The surface this antibody covers is a helix rich in charged side chains, together with the strand and loop leading into it and the edge of a second helix. It belongs to UDP-N-acetylmuramoyl-tripeptide--D-alanyl-D-alanine ligase from an unclassified Candidatus Bipolaricaulota, and the sequence may be just one domain of the enzyme. None of these binders has been made or assayed, so structures and outcomes alike are computed.

Target: MRRRAVLLGDMLDLGPREGELHREAVSLMVRMGVDVLYAYGPRTSRAWNAVWKGEGMASEELDPLLERIREDLRGAPALLLVKGSRGMALERAVEALRE

Starting Fv: VH: DVQLQESGPSLVKPSQTLSLTCSVTGDSVRSRYWSWIRKFPGNRLEYMGFVRYRDYTFYNPSLKSRISITRDTSKNQYYLDLNSVTTEDTATYYCANRAGRYWGQGTLVTVSA VL: DIVLTQSPATLSVTPGNSVSLSCRASQSIGDNNHWYQQKSHESPRLLIKYASKSISGIPSRFSGSGSGTDFTLSINSVETEDFGMYFCQQLVQTLRTFGGGTKLEIK

Here is the predicted structure of the unmutated complex.
């Protein structure tokens, strides 16, 4: 009934396996049955493009993502999980969406 | 029932500043994204830029040195200023919300000596 | 900039027939594609959002499909009020760009 959405930002400082680890994170979203996945940042976007086949969007630009999230989740109950490294400043995204 | 309406001059001389106002009713310019788009003769549409909450702006790089988009939340209006116009700036100018659901009627601005 | 190429430039159709309008992006935009209609002396009117999602108040004869680089607007059983210009738009970047348009005219 309630849509489950995830905004996933880059995980920084992961070393040489960062590509694999980002793909694994996106694959986990598939297995968990996430309904909508938003990817922010170059690393997560590459993984999103390689693995994700469902609804959502990938971007290195935050504004198009915020616009898409507001549109996709408008008018219906949804849970949005926001995850990423502190360097991605995702707190500002959460604050913008609450307004 | 959100409504947008453009106002401003219909004729501007080359090298002057084109200034337009968009008046918004039914929603607040304090929130969301508010855009300017223009349509040239020959039906080419060009996205010019937006202003959004907290006065953040984005400008089309092709216009960056000449364009300014601002808002006045007390009047519920936002504005376009385009400096140093040439005849190539002759177009119908629209204000619109960025999602594209609500558009003004458009105003033809001719740049001519 | 992402370039959107619309084809054909002009499409002549007899009312009652169905048509498809094409939009091709120079690089993948996912499903980040809108379609607009603009009749003479009117403002653009949003018909389809995000490639295939319907808009309240738009007749069901309008539908959209596609993803990646190739997008289609379909009009099932064209009516006389449908003649005018049709534009596609990409929304994957902060700078939005439009296609050059397709003119739908009476045959």
């Amino acid at each position: 009934m309630r849509r489950r959405a995830v905004l996933l930002g880059d995980m920084l400082d992961l070393g040489p396996r960062e590509g694999e680890l980002h793909r694994e994170a996106v694959s986990l979203m598939v297995r968990m049955g996430v309904d909508v996945l938003y990817a922010y940042g170059p690393r997560t976007s590459r993984a999103w493009n390689a693995v994700w086949k469902g609804e959502g969007m990938a971007s290195e630009e935050l504004d198009p993502l915020l616009e898409r999230i507001r549109e996709d989740l408008r008018g219906a109950p949804a849970l949005l999980l926001v995850k990423g490294s502190r360097g991605m400043a995702l707190e500002r995204a959460v604050e913008a969406l609450r307004e | 029932d959100v409504q947008l309406q453009e106002s401003g001059p219909s004729l501007v001389k080359p090298s002057q500043t084109l200034s337009l106002t968009c008046s918004v009713t039914g929603d607040s310019v304090r929130s969301r994204y508010w855009s300017w788009i223009r349509k040239f003769p020959g039906n080419r549409l060009e996205y010019m830029g937006f202003v959004r909450y907290r006065d953040y702006t984005f400008y089309n790089p092709s216009l960056k040195s000449r364009i300014s988009i601002t808002r006045d939340t007390s009047k519920n209006q936002y504005y376009l200023d385009l400096n140093s116009v040439t005849t190539e700036d002759t177009a119908t100018y629209y204000c619109a919300n960025r999602a594209g659901r609500y558009w003004g009627q458009g105003t033809l601005v001719t740049v001519s000596a | 900039d992402i370039v959107l190429t619309q084809s054909p430039a002009t499409l002549s159709v007899t009312p009652g027939n169905s048509v498809s309008l094409s939009c091709r992006a120079s690089q993948s935009i996912g499903d980040n594609n809108h379609w607009y209609q603009q009749k003479s002396h009117e403002s653009p009117r949003l018909l389809i959002k995000y490639a295939s999602k319907s808009i309240s108040g738009i007749p069901s004869r309008f539908s959209g499909s596609g993803s990646g680089t190739d997008f289609t607007l379909s009009i099932n059983s064209v009516e006389t009020e449908d003649f005018g210009m049709y534009f596609c738009q990409q929304l994957v970047q902060t700078l939005r760009t439009f296609g050059g348009g397709t003119k739908l005219e009476i045959k």

H: and L: mark heavy and light chain residues, numbered sequentially along each chain, and residues without a prefix are the target's. At the start, the heavy chain reaches D63 and E67 on the main helix and E99 at the C-terminus. The light chain meets M57 on the strand, E61 in the loop, and E67, R68, E71 and D72 along the helix. Each mutant is compared with the working design, meaning the best one so far.

The first mutant pairs H:R54N with L:Y50E, and the predicted verdict is strongly detrimental. Beforehand, H:R54 in CDR-H2 forms a salt bridge with E99, and L:Y50 in CDR-L2 rests against R68 and E71. The mutant has no reliable pose to inspect. Trading a ring for an acid near E71 and D72 could be costly, but so could losing the salt bridge.

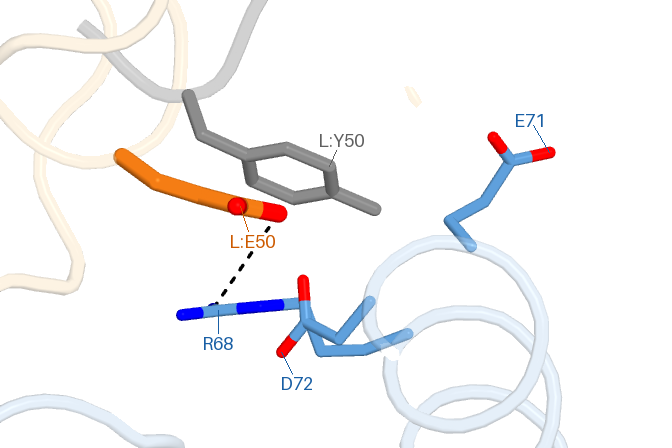
L:Y50E beside R68, E71 and D72, with the old side chain in gray, the new one in orange and target residues in blue. The close-ups each come from a single predicted structure, whose polar contacts are dashed; the description keeps to bonds found in a majority of the models.

When you put H:R98N and L:V92L into the binder, predicted affinity falls sharply. H:R98 in CDR-H3 lies against E67 and pairs with its charge, while L:V92 in CDR-L3 only grazes M57, S59 and P64. The mutant cannot be placed with confidence, and neither substitution can be blamed individually.

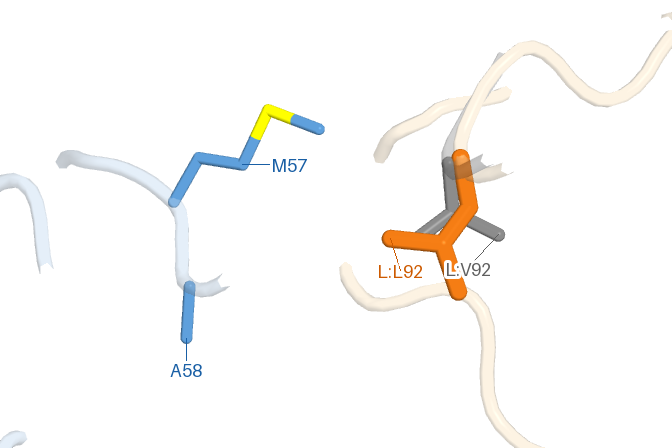
L:V92L near M57 and A58, overlaid on the earlier design's pose.

The sequence containing H:Y33W and L:N32D is expected to bind far more loosely. H:Y33 in CDR-H1 hydrogen bonds to D63 and sits against D63 and E67, while L:N32 in CDR-L1 touches M57 and hydrogen bonds to R68. Tryptophan adds bulk and drops the hydroxyl, and aspartate cannot donate a hydrogen bond as the amide can. With no trustworthy pose, either remains a suspect.

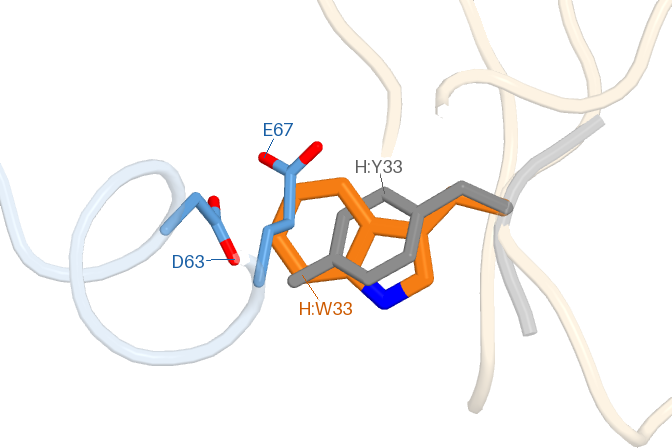
H:Y33W near D63 and E67, overlaid on the earlier design's pose.

For H:Y33T alone, the computed verdict is inconsequential. The short threonine makes no lasting contact with the target. The H:R54–E99 and L:K53–D72 salt bridges also go, as does the packing of L:K49 on E71, while L:S28 gains a hydrogen bond to N49. The contacts don't explain why this costs so little, but the tyrosine looks dispensable. The starting sequence stays as the working design.

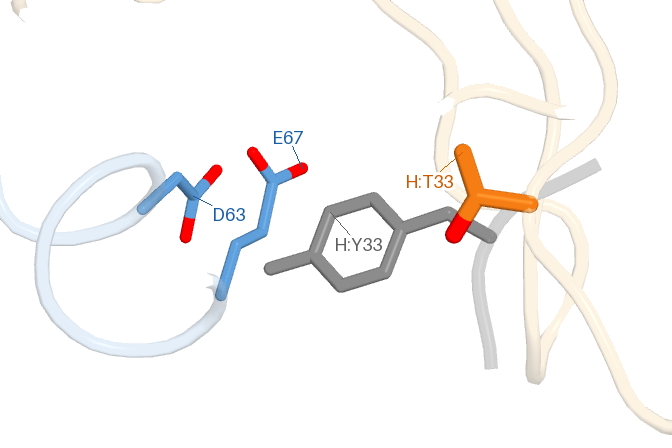
H:Y33T with D63 and E67.

Put L:Q93K into the binder and predicted affinity rises. The glutamine in CDR-L3 only brushes E61 and P64, whereas the lysine settles against E61. No salt bridge appears, but a long, positive side chain plausibly suits this acidic loop. L:K93 joins the working design.

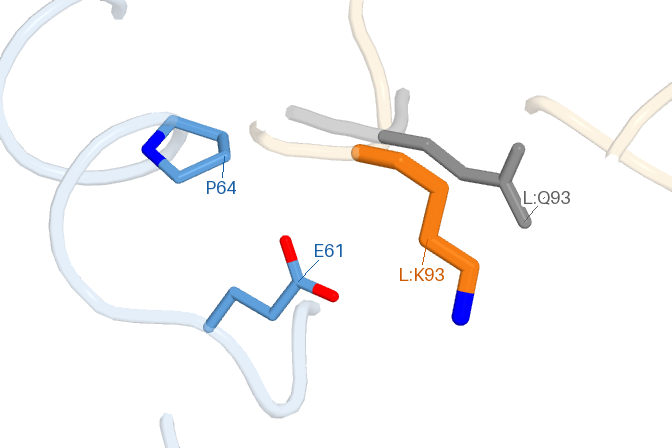
L:Q93K with E61 and P64.

The sequence carrying L:L91V and L:V92L is predicted to bind more tightly. Position 91 skims M57 and P64 both before and after. Position 92 stays in light contact with M57, A58, S59 and P64, and as leucine it also reaches E61. Shifting bulk between neighbors may help CDR-L3 fit along the strand, though the contacts change too little to show it. Both substitutions are carried forward, with the credit shared.

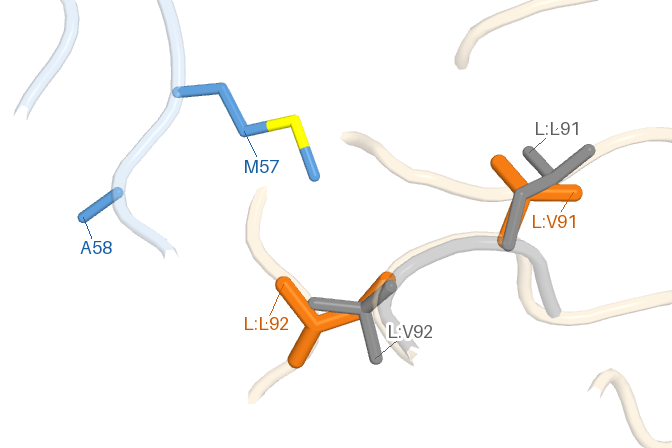
L:L91V and L:V92L with M57 and A58.

The L:L92D variant comes out as inconsequential in the prediction. Aspartate keeps the glancing contacts except the one to E61. Elsewhere, H:R54 pairs with E95, and L:K49 comes near the like charge of R74. Position 92 seems too loosely engaged to demand a hydrophobic residue. The working design keeps leucine.

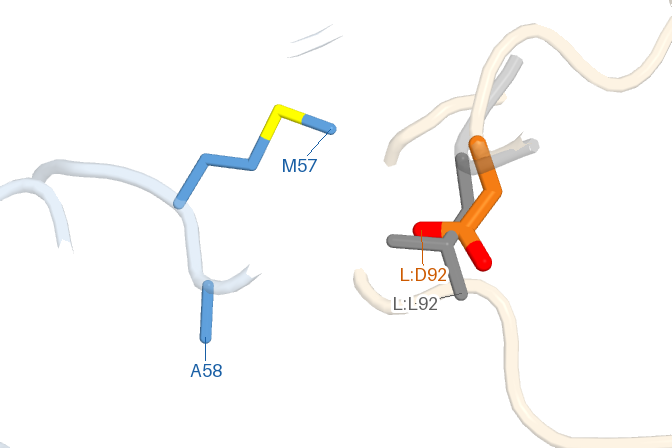
L:L92D with M57 and A58.

With H:R101T and L:T94I in the binder, modelled affinity drops steeply. Position 101 in CDR-H3 has no stable target contact as either residue. L:T94 in CDR-L3 hydrogen bonds to E61 through both backbone and side chain, and isoleucine keeps the backbone bond but can only lean on the glutamate. H:Y33 also lets go of D63, and L:K53 of D72. The missing hydroxyl is a likely cause, although removing a positive charge near an acidic surface may contribute.

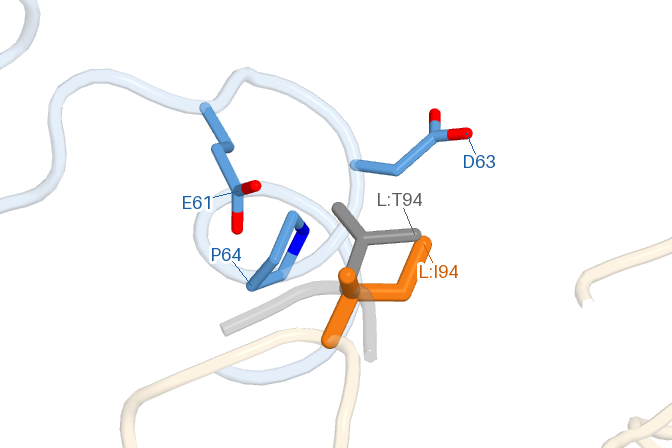
L:T94I with E61, D63 and P64.

The sequence containing L:Y50K is expected to bind much more loosely. The tyrosine lies across R68 and E71, and with lysine no dependable pose emerges. Although acids are close by, a flexible cation probably cannot replace a flat ring, and R68 may repel it.

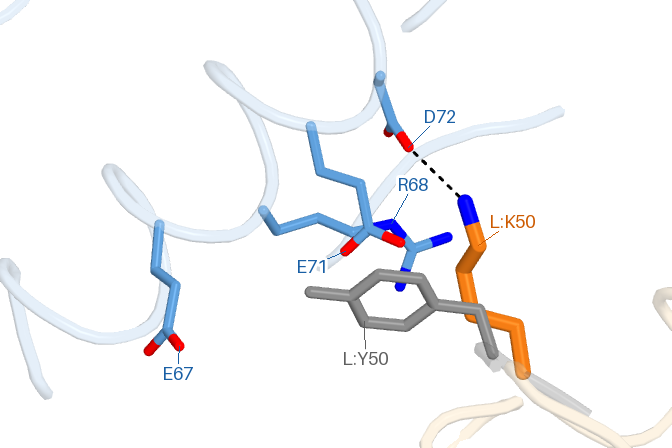
L:Y50K with E67, R68, E71 and D72.

The predicted verdict on H:Y33R is no real change. Arginine replaces the tyrosine's hydrogen bond and packing with salt bridges to D63 and E67, but it also approaches R70. Repulsion and the cost of stripping water from the charges may cancel the gain. Taken with the threonine result, this suggests a fairly tolerant position, and H:Y33 stays.

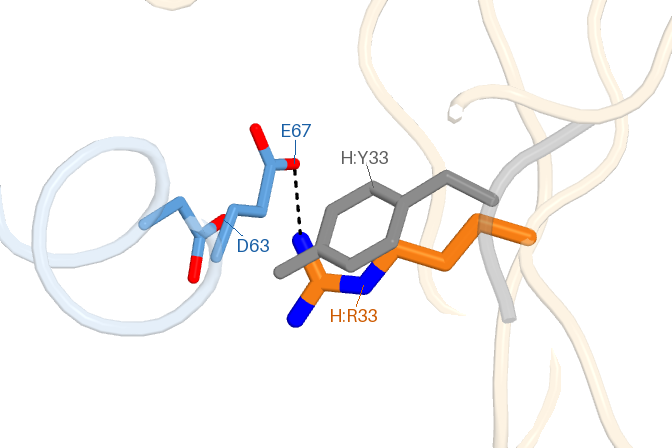
H:Y33R with D63 and E67.

When you introduce L:D31Y and L:L92N, predicted affinity falls a long way. L:D31 in CDR-L1 forms a salt bridge with R68, and tyrosine finds no consistent contact in its place. L:N92 trades the leucine's light touches for a backbone hydrogen bond to S59. The heavy chain's contacts shift as well: H:Y33 and H:R52 lose D63, while H:D27 pairs with R74, H:Y53 meets R70 and H:R54 meets E99. Since position 92 tolerates aspartate, I suspect the lost bridge to R68, but this pair cannot settle it.

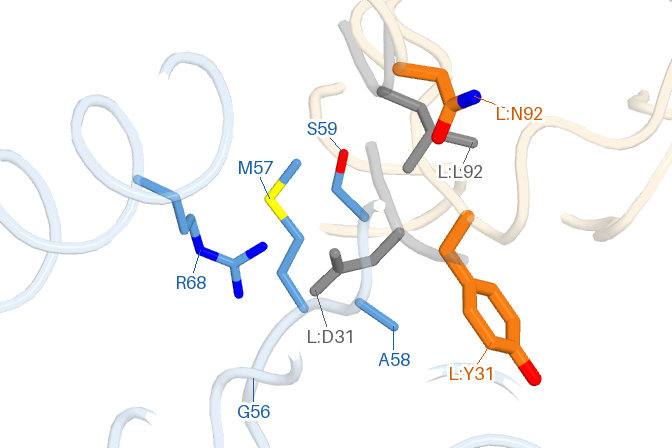
L:D31Y and L:L92N with G56, M57, A58, S59 and R68.

The sequence with L:T94K is modelled as binding far more loosely. Threonine's hydrogen bonds to E61 give way to a complex with no reliable pose. Lysine helps one position earlier, so you might expect it to help here too. The likelier reading, which also fits isoleucine, is that this spot needs a small hydroxyl-bearing residue more than a complementary charge.

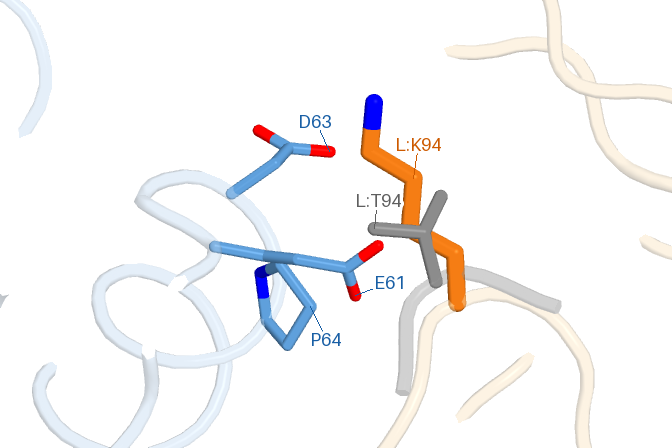
L:T94K with E61, D63 and P64.

H:R54N by itself gets a computed verdict of inconsequential. In the current working design, H:R54 has already lost its steady contact with the target, and asparagine makes none either. That points toward L:Y50E as the trouble in the first mutant, with the caveat that the arginine still reached E99 in that background. The substitution is not kept.

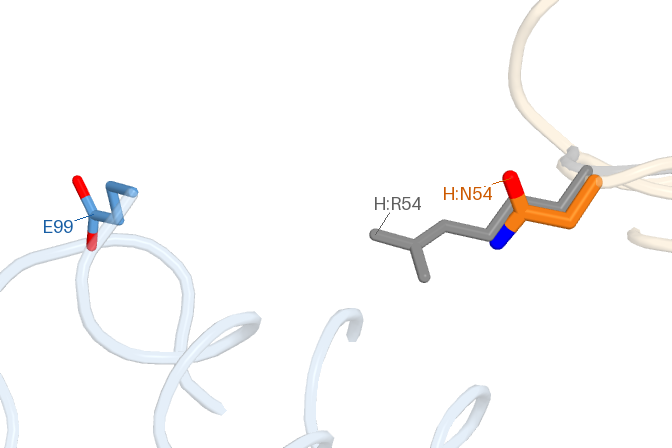
H:R54N with E99.

Put L:Y50S into the binder and expected affinity plunges. Serine only grazes R68 and no longer reaches E71. It retains a hydroxyl and adds no charge, so the loss suggests that the broad ring is what counts. That would account for the lysine and glutamate mutants as well.

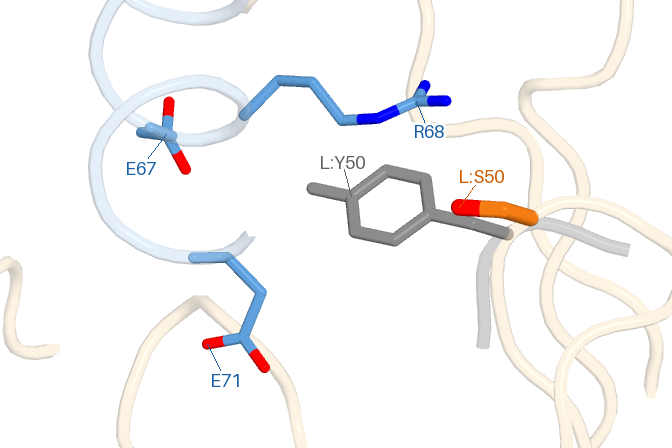
L:Y50S with E67, R68 and E71.

The sequence containing H:R54F is predicted to bind about as tightly as the working design. Phenylalanine makes a faint contact with E99, where arginine has nothing persistent. Charged, polar and aromatic residues all fare alike here, as you would expect at the rim of an interface. H:R54 remains.

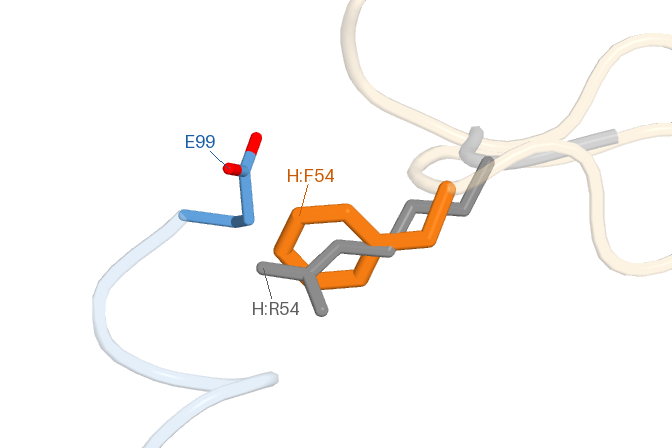
H:R54F with E99.

For the reversion L:K93Q, the predicted verdict is strongly detrimental. In this background the lysine only lightly touches E61 and P64, yet with glutamine the pose becomes uncertain. Such slight contacts don't explain so large a loss. Longer-range attraction to the acidic loop might, and the lysine may matter more now that positions 91 and 92 have changed.

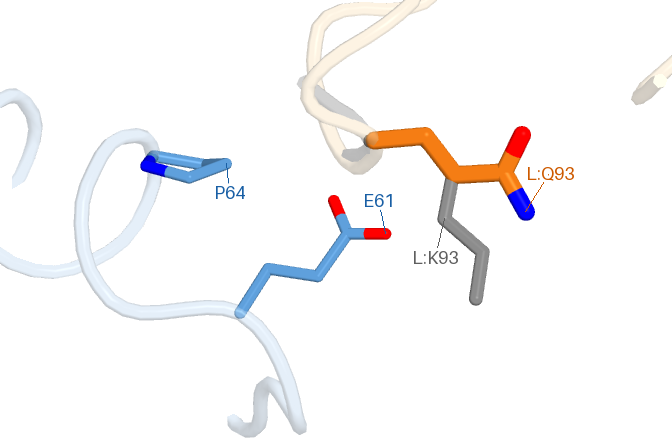
L:K93Q near E61 and P64, overlaid on the earlier design's pose.

When you put in L:D31Q, computed affinity falls heavily. The salt bridge to R68 disappears and glutamine holds no contact of its own. L:N32 also loses its hydrogen bond to R68, L:Y50 comes off E71, and L:K53 switches from D72 to E55. The aspartate may hold R68 where its neighbors can use it, which would fit the L:D31Y result too.

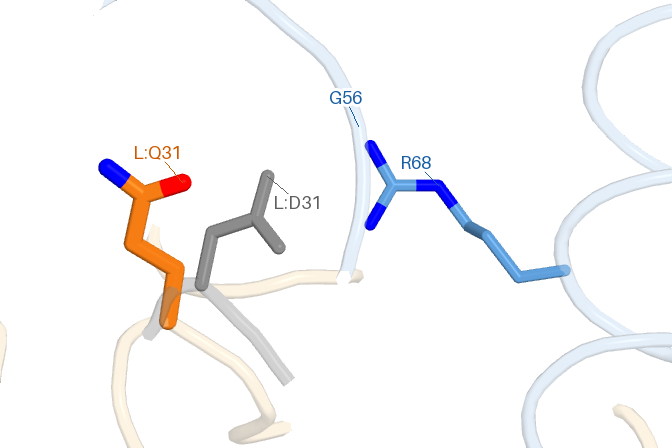
L:D31Q with G56 and R68.

The sequence carrying H:R98N alone is predicted to bind more tightly. Asparagine still sits against E67, with a hydrogen bond replacing the salt bridge. H:F50 gains packing on D63, while H:R32 moves near the like charge of R70. L:R96 already pairs with E67, so a compact neutral partner may fit better than another arginine. This substitution is kept. It fared badly alongside L:V92L earlier, but L:K93 and L:V91 were absent then, so the surrounding sequence seems to matter.

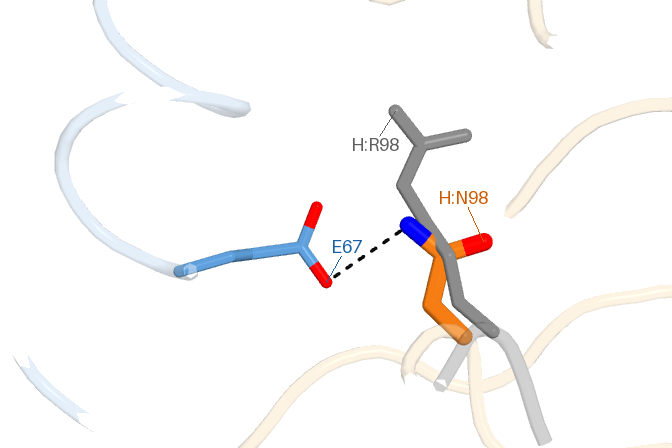
H:R98N with E67.

The best design overall therefore carries H:R98N, L:L91V, L:V92L and L:Q93K. It has a confidently modelled interface and is predicted to bind far better than the start.

Final Fv: VH: DVQLQESGPSLVKPSQTLSLTCSVTGDSVRSRYWSWIRKFPGNRLEYMGFVRYRDYTFYNPSLKSRISITRDTSKNQYYLDLNSVTTEDTATYYCANNAGRYWGQGTLVTVSA VL: DIVLTQSPATLSVTPGNSVSLSCRASQSIGDNNHWYQQKSHESPRLLIKYASKSISGIPSRFSGSGSGTDFTLSINSVETEDFGMYFCQQVLKTLRTFGGGTKLEIK

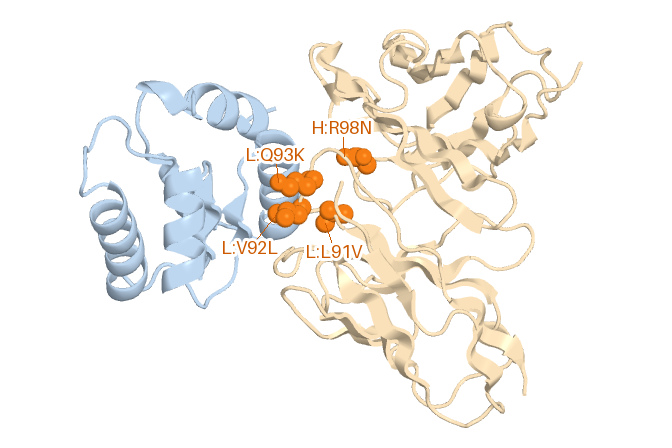
The whole final complex, with the target in pale blue, the binder in pale orange and the side chains that differ from the start as orange spheres.

For this target, the predictions favor a light chain that holds R68 and E61. Around R68, that means an acid at L:31 and an aromatic ring at L:50 that also covers E71, supported by L:N32, which was never changed alone. At E61, it means threonine at L:94 for hydrogen bonding and lysine beside it at L:93. Valine and leucine at L:91 and L:92 are favored as a pair, though L:92 also accepts aspartate.

Along the helix, the favored arrangement gives E67 a neutral hydrogen-bonding partner at H:98 and a salt bridge from L:R96. In the final model, H:R52 pairs with D63, and H:R101 and framework residue L:K49 pair with E71, although none of these was tested in isolation. H:33 and H:54 leave room for variation without any predicted gain.

The predictions argue against shrinking or charging L:50, neutralizing L:31, putting a larger side chain at L:94, or returning L:93 to glutamine. They also discourage adding positive charge just because an acid is nearby, since R68, R70 and R74 sit among those acids and an extra salt bridge does not reliably improve predicted binding.